# Side-chain swaps in a minibinder against an Aldersonia AMP-binding protein

The starting design was a 74-residue minibinder set against an AMP-binding protein from Aldersonia, whose sequence here may be only one domain. All structures and binding effects below were model predictions, and experiments might show something different.

Target sequence: MTDATNNRNDARGATQVEELANQLARTLVGYGVGPGTTVVTALRSTEDTRLAQKAVVRAGGRIVPVDPRLPGWRISAVAADARADVGITLGRFLSPLPPTLHWIELDDPGLQEEASAQPAGPLSEYDRIQHPWLPAEAVEMPTAAAKTNDEIRRSPETP

Starting binder sequence: SDEDLSADEIRFIENMSKVYLGGDEEATDLLRELVKKGVDEEEILDILIDIYDENSPEEAIEKMKEVLKEYLSR

Co-folded model of the target and the binder:
């Protein structure tokens, strides 16, 4: 490769987006997303959709996009056909969405804090299986790895 | 030929076909060829997202075929 084709000038912005997607993907793996998991993405902006869908794909899951402004019964039907139990959305869309899914809110500060603490490098196949939490204490604390989608969906309750 | 694809690649193709290509056989075959050529799956995802966002549902599949054909010729 020549110096002119190294793409150094573009890689800085792309690297940040890639790192955010990797961090979110690891967070999703911790919530149980992986091979065999289907995740509904109920988002409207291209940027939010790209981030969420890259993260799901990197976690090994499948995506099902829906327009969050569709009636909840239609979103519920799409999710049921896809056997999706998890969804990704924003707080402002959450109220009419079907409560039968575990909704992850991209703009939730708690989620963002969890994601920012994750490694930002590319995921390996090992990263996509449900990790054993193997710091000396984590094996004896499966509750931390078992944080449920219900906890994510119910927090926070502010509109 | 289709036996050269990994389980992950097959999953990706099936998911993108259902989500973005409406199960259209021609569009799905084009996607499969891109994956077989080793085109980055997330680059493919970026392309599909952009087309889906910018076009009516009626126009999107035909536009995707055009774009995928152009990408295959690269």
């Amino acid at each position: 490769m020549t110096d002119a084709t190294n793409n150094r000038n573009d890689a800085r912005g792309a690297t940040q987006v890639e790192e955010l997607a990797n961090q979110l993907a690891r967070t999703l793996v911790g919530y149980g997303v992986g091979p065999g998991t289907t995740v509904v993405t109920a988002l409207r902006s291209t940027e939010d959709t790209r981030l969420a869908q890259k993260a799901v794909v990197r976690a090994g899951g499948r995506i099902v996009p829906v327009d969050p402004r569709l009636p909840g019964w239609r979103i519920s039907a799409v999710a049921a056909d896809a056997r999706a139990d998890v969804g990704i959305t924003l707080g402002r869309f959450l109220s009419p969405l079907p409560p039968t899914l575990h909704w992850i809110e991209l703009d939730d500060p708690g989620l963002q804090e969890e994601a920012s603490a994750q490694p930002a490098g590319p995921l390996s196949e090992y990263d996509r299986i449900q990790h054993p939490w193997l710091p000396a204490e984590a094996v004896e604390m499966p509750t931390a790895a078992a944080k449920t989608n219900d906890e994510i969906r119910r927090s926070p309750e502010t509109p | 030929s289709d036996e050269d694809l990994s389980a992950d690649e097959i999953r990706f193709i099936e998911n993108m076909s259902k989500v973005y290509l409406g199960g259209d056989e021609e569009a799905t075959d084009l996607l499969r060829e891109l994956v077989k050529k080793g085109v980055d799956e997330e680059e493919i995802l970026d392309i599909l997202i952009d087309i889906y966002d910018e076009n009516s549902p009626e126009e999107a599949i035909e536009k995707m075929k055009e774009v995928l054909k152009e990408y295959l010729s690269r």

The binder sat on the target with two helices. On its helix 1, R11 and N15 lay against target R62, and N15 also hydrogen-bonded to the backbone of target I63. Binder M16 rested on I63 and V19 on P65, both in target strand, while binder Y20 hydrogen-bonded to target Q53.

Binder helix 3 faced a helical, positively charged patch. Its E42 formed a salt bridge with target R58, D46 with R50 and K54, and D50 with R50, though E42 also lay near the like charge of target E18. Binder L45 leaned on Q53 and K54, I49 leaned on R50, and D53 hydrogen-bonded to target T46.

Each variant was compared with the baseline, meaning the best design up to that point.

## Variant 1: L45M

The predicted interface for L45M was far worse than that of the baseline. Binder L45, on helix 3, had fitted against target Q53 and K54, but with methionine the binder could not be placed reliably. Both side chains are hydrophobic, so the difference may have been shape: leucine is compact and branched, whereas methionine is longer and more flexible.

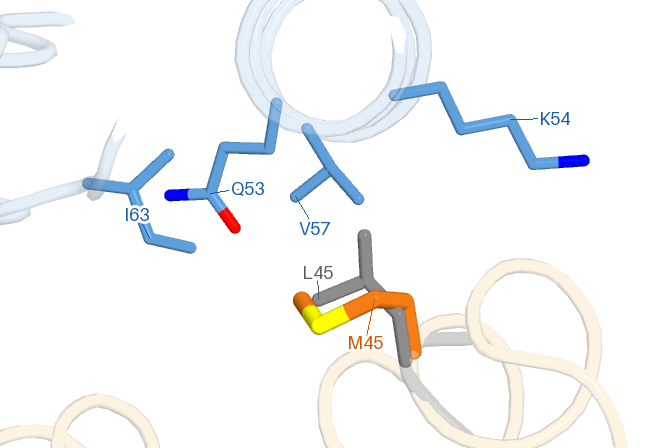
L45M laid onto the earlier pose beside target Q53, K54, V57 and I63, with the old side chain gray, the new one orange and target residues blue. Throughout, dashed lines are the polar contacts of just the one model drawn; the discussion ignores those that don't recur across predictions.

## Variant 2: D46A

Applied to this binder, D46A was predicted to be highly detrimental to binding. The aspartate on helix 3 had lain against target R50 and formed salt bridges with both R50 and K54. Alanine has no charge to offer either partner, and the variant had no dependable bound arrangement, which suggested that this pairing helped anchor the helix.

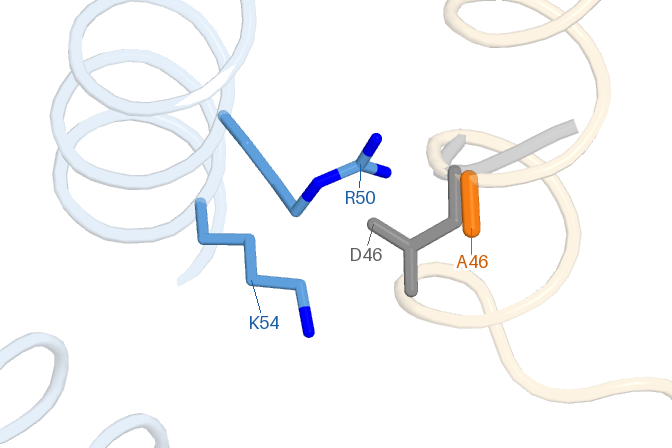
D46A overlaid on the earlier pose, with target R50 and K54.

## Variant 3: E42F

The E42F variant was expected to bind much less strongly. Binder E42 had rested against target R58 and paired with its charge, while sitting close to target E18. Phenylalanine removed the possible repulsion from E18, but it also gave up the salt bridge, and the binder's position became uncertain. The attraction to R58 probably mattered more than the nearby like charge.

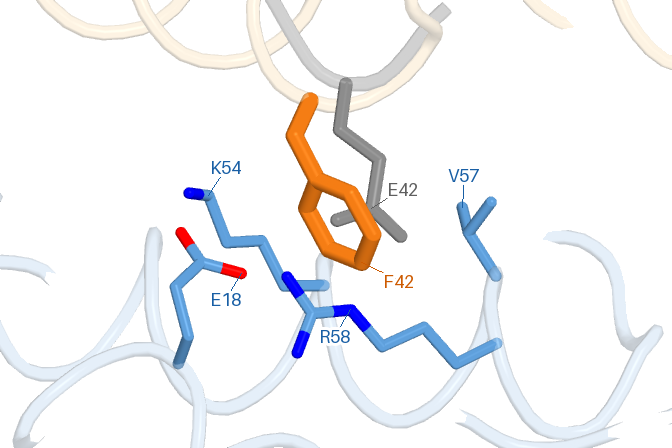
E42F overlaid on the earlier pose, with target E18, K54, V57 and R58.

## Variant 4: E42R

Predicted binding under E42R was severely impaired. Arginine might in principle have paired with target E18, but it put a positive charge where glutamate had bridged to target R58, with K54 also nearby. No trustworthy pose emerged, consistent with a patch that favored an acid at this position.

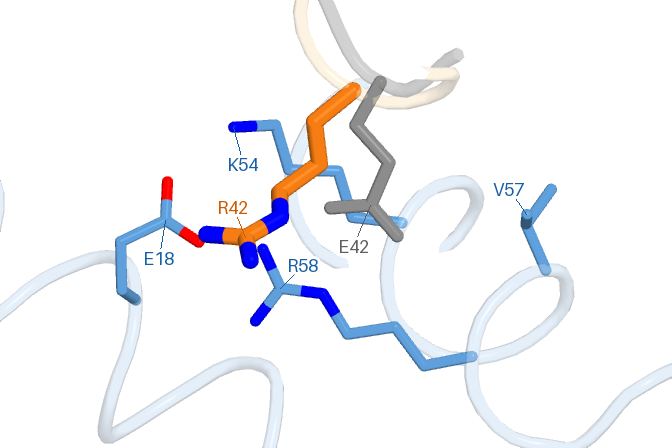
E42R overlaid on the earlier pose, with target E18, K54, V57 and R58.

## Variant 5: Y20L

Modelled binding after Y20L deteriorated sharply. The tyrosine on binder helix 1 had hydrogen-bonded to target Q53. Leucine is shorter and its side chain cannot form hydrogen bonds, and the variant lacked a well-defined placement. Losing the hydroxyl, the ring or both could have been responsible.

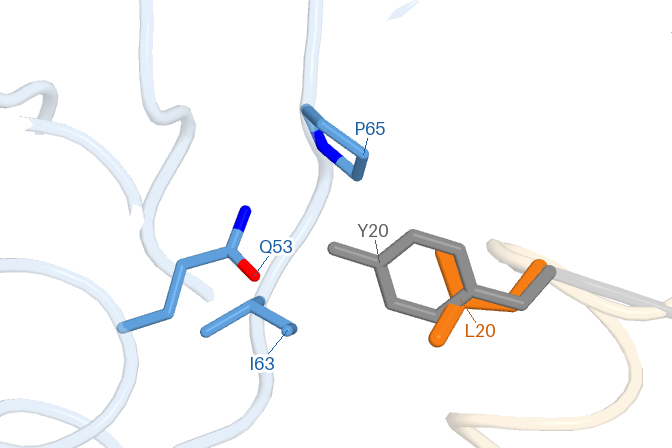
Y20L overlaid on the earlier pose, with target Q53, I63 and P65.

## Variant 6: V19A

With V19A, predicted binding got better. Binder V19 had rested on target P65, and alanine kept that contact with a smaller side chain. The contacts alone did not explain the gain. Alanine suits a helix better than the beta-branched valine, and its smaller size may have let helix 1 settle more comfortably against the target strand. V19A was carried into the baseline.

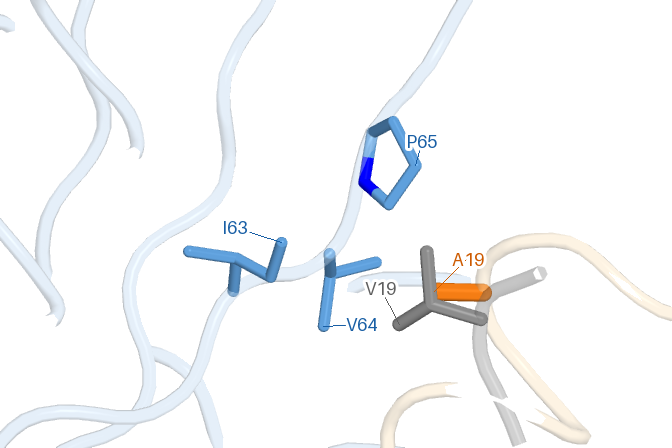
V19A beside target I63, V64 and P65.

## Variant 7: Y20R

The computed interface for Y20R fell far below that of the baseline. In this baseline, binder Y20 lay against target P65 as well as hydrogen-bonding to Q53. Arginine is long and can donate hydrogen bonds, yet the variant found no convincing position on the target. A flexible, charged chain was probably a poor substitute for an aromatic ring against proline.

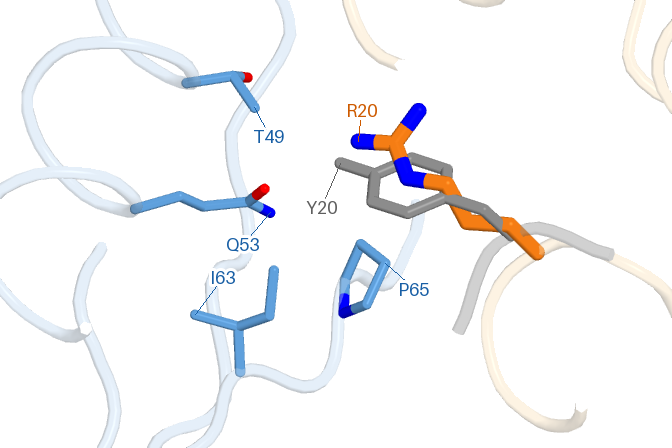
Y20R overlaid on the earlier pose, with target T49, Q53, I63 and P65.

## Variant 8: A7E

A7E was predicted to be beneficial for binding. Neither the alanine nor the glutamate at this helix 1 position made a consistent contact with the target, so direct contacts did not account for the result. An acid near the start of a helix can stabilize it, and extra negative charge might suit this basic target surface, but both explanations were conjecture. A7E joined V19A in the baseline.

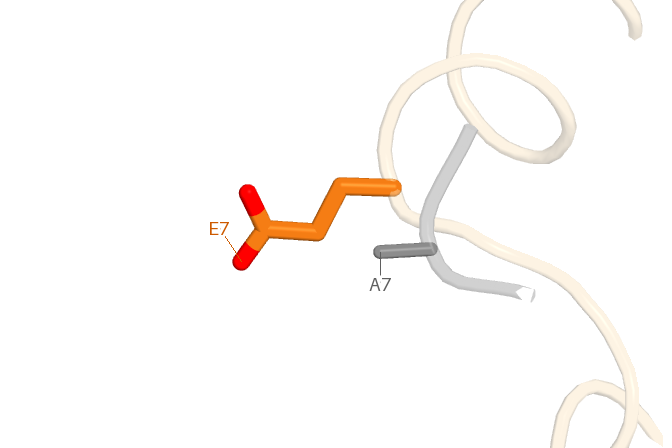
A7E on the binder, with no target residue near enough to be drawn.

## Variant 9: D46E

The D46E variant probably bound less strongly, according to the prediction. Glutamate kept the salt bridges to target R50 and K54 and also lay against R50. Elsewhere, binder D8 lost a salt bridge with target R62, M16 lost contact with P65, and E42 no longer rested on K54. The extra methylene may have been awkward to accommodate between the helices. Keeping the charge cost less than removing it had, but aspartate stayed.

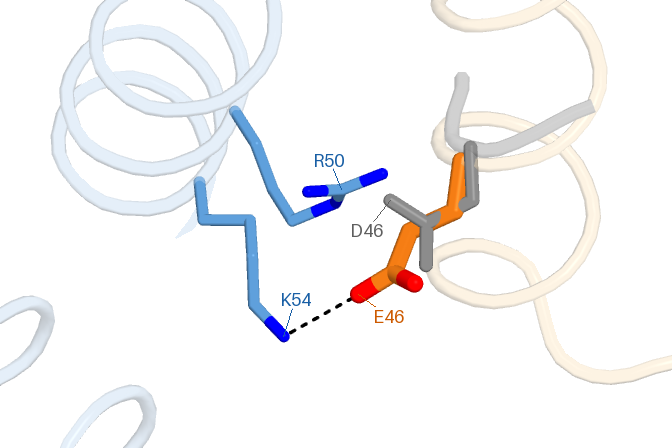
D46E beside target R50 and K54.

## Variant 10: E42Y

Under E42Y, computed binding was greatly impaired. In this baseline, binder E42 lay against target K54, V57 and R58 and formed salt bridges with K54 and R58. With tyrosine, the bound arrangement was unreliable. As with phenylalanine, an aromatic ring apparently could not replace the negative charge, even with a hydroxyl added.

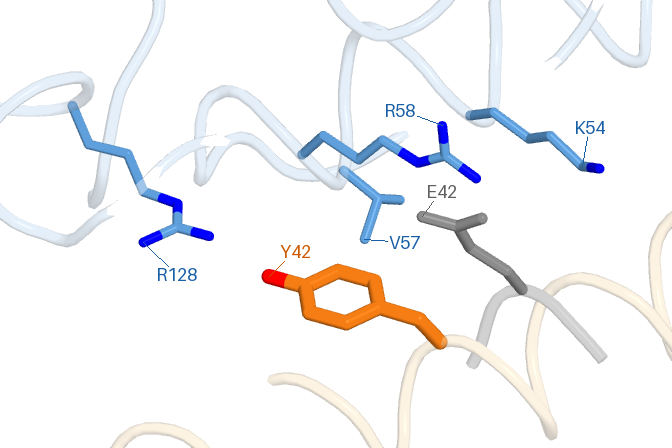
E42Y with target K54, V57, R58 and R128.

## Variant 11: Y20M

After Y20M, predicted binding deteriorated by a wide margin. Methionine could have offered hydrophobic surface to target P65, but it lacked both the flat ring of binder Y20 and a hydroxyl for target Q53. The binder could not be positioned with confidence. Taken with leucine, this suggested that hydrophobic character alone was insufficient here.

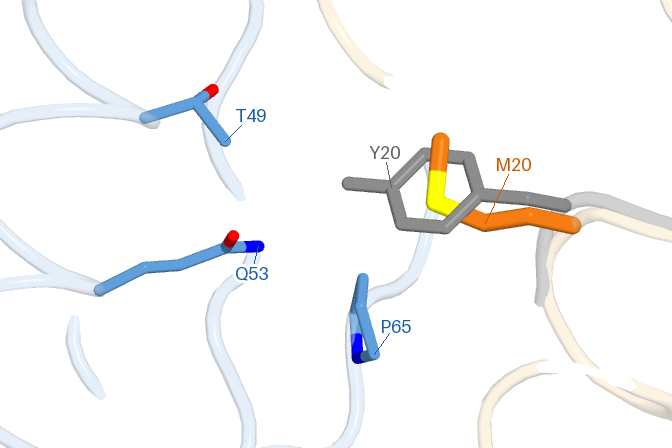
Y20M overlaid on the earlier pose, with target T49, Q53 and P65.

## Variant 12: Y20Q

When it came to Y20Q, modelled binding got much worse. Glutamine can form hydrogen bonds, but it has neither the reach that took tyrosine to target Q53 nor the ring that lay on P65, and the pose was again unresolved. The swaps at binder position 20 together pointed to a need for tyrosine's shape, perhaps along with its hydroxyl, though none separated the two.

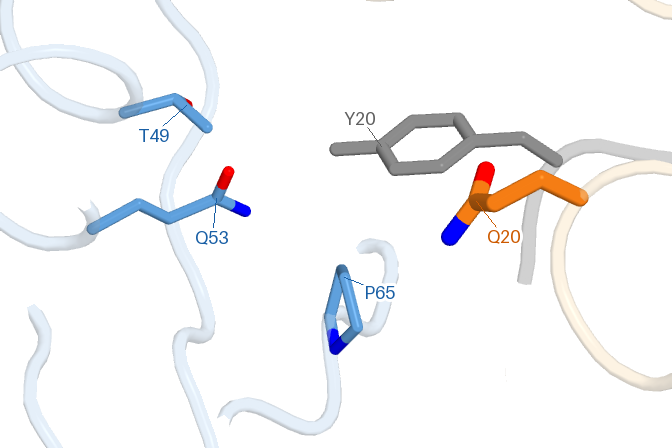
Y20Q overlaid on the earlier pose, with target T49, Q53 and P65.

## Variant 13: D53G

The predicted interface for D53G was about equal to that of the baseline. Binder D53, on helix 3, had hydrogen-bonded to target T46, whereas glycine only grazed it. Binder N15 gained contact with target R62, while the D8 bridge to R62 and the contacts of M16 with P65 and E42 with K54 disappeared.

The hydrogen bond to T46 therefore seemed dispensable. The same losses elsewhere had accompanied D46E, so they were unlikely to explain that variant's decline by themselves. D53G was not carried forward.

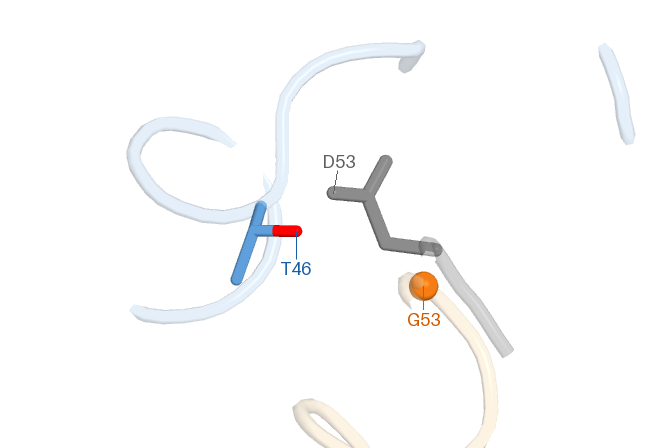
D53G beside target T46.

## Variant 14: K18L

In this binder, K18L was predicted to benefit binding. The lysine on helix 1 had formed a salt bridge with target D81, while leucine only brushed target R62, and the pose shifted. Binder N15 gained contact with R62 and L45 with target K54. Binder D8 lost its salt bridge to R62, and binder R11 moved off R62, ending a close approach of like charges.

Since leucine itself touched so little, the gain plausibly came from the new seating, including less positive charge near R62. K18L was carried into the baseline.

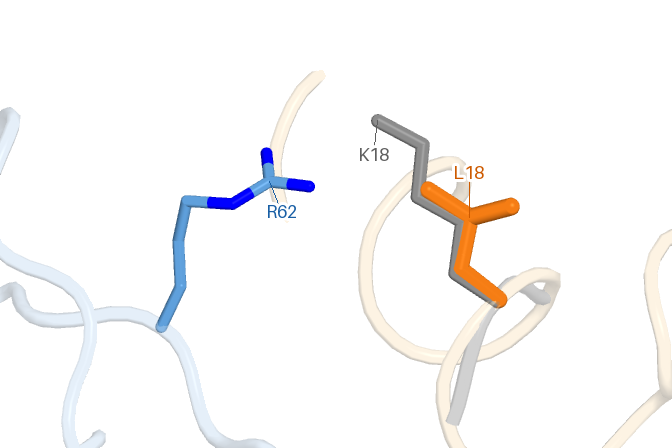
K18L beside target R62, with the old binder laid onto the new pose.

## Variant 15: D46K

The D46K variant was expected to bind far less strongly. Lysine put a positive charge where the binder's aspartate had bridged target R50 and K54, and no credible pose was obtained. Repulsion was a likely contributor, although the alanine variant suggested that losing the acid was already enough to unsettle the interface.

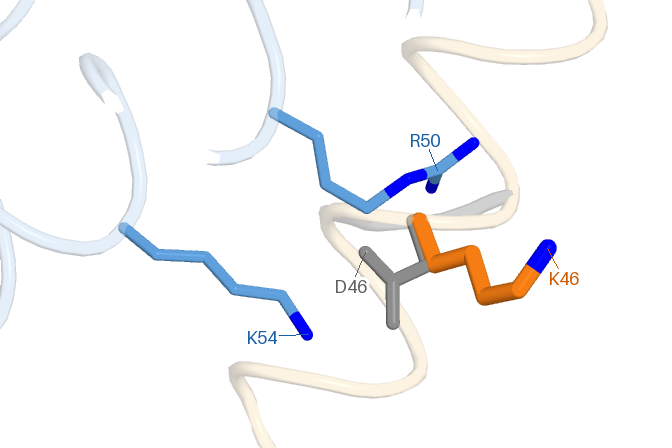
D46K overlaid on the earlier pose, with target R50 and K54.

## Variant 16: L45M

Predicted binding under L45M was impaired relative to the baseline carrying A7E, K18L and V19A. This time the binder kept a defined pose. Where leucine had contacted target Q53 and K54, methionine contacted Q53 and V57. The penalty was smaller than in the starting design, but both results suggested that leucine's branched shape fitted this spot better.

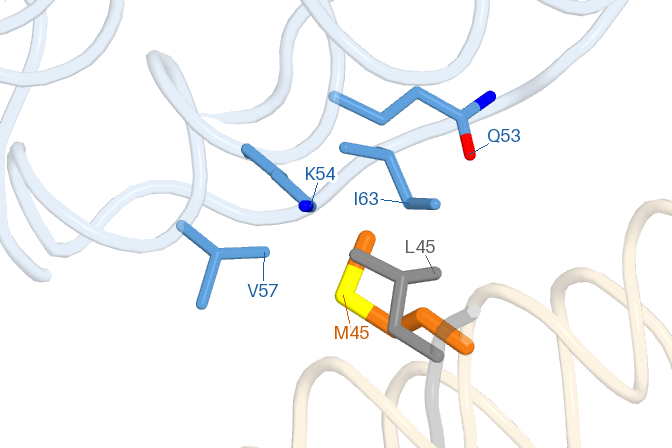
L45M beside target Q53, K54, V57 and I63.

## The resulting design and what the target favored

The best design carried A7E, K18L and V19A, all on helix 1. Its modelled interface was confident and far better than that of the starting design.

Final binder sequence: SDEDLSEDEIRFIENMSLAYLGGDEEATDLLRELVKKGVDEEEILDILIDIYDENSPEEAIEKMKEVLKEYLSR

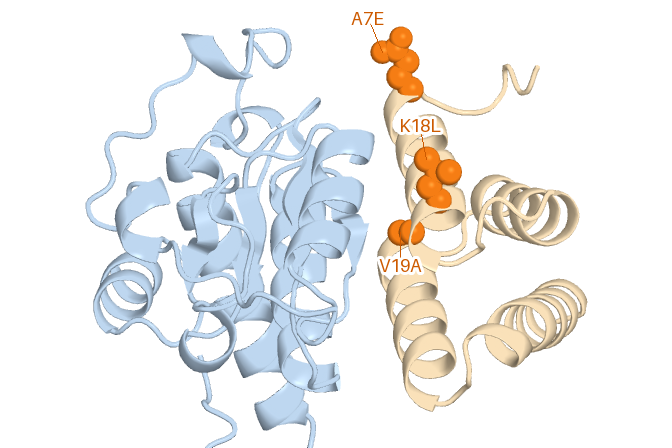
The whole final complex, with the target pale blue, the binder pale orange and the side chains changed from the start as orange spheres.

The predictions favored acids on binder helix 3 facing the target's basic patch: glutamate at 42 for R58, and aspartate at 46 for R50 and K54. Between them, leucine at 45 was preferred against Q53 and K54. On helix 1, they favored tyrosine at 20, which hydrogen-bonded to Q53 and lay against Q53 and P65. Alanine was preferred to valine at 19, where it finally rested on target I63. Leucine at 18 and glutamate at 7 also helped, probably indirectly.

Binder N15 and M16 remained against the target strand around R62 and I63, and binder I49 and D50 against R50, but these positions were never varied. Binder position 53 tolerated the loss of its side chain.

The swaps to avoid, by these predictions, were aromatic or positive residues at 42, loss or reversal of the charge at 46, and non-aromatic replacements for Y20. Even the conservative D46E and L45M were disfavored, suggesting that this surface wanted the right length and shape as well as the right charge.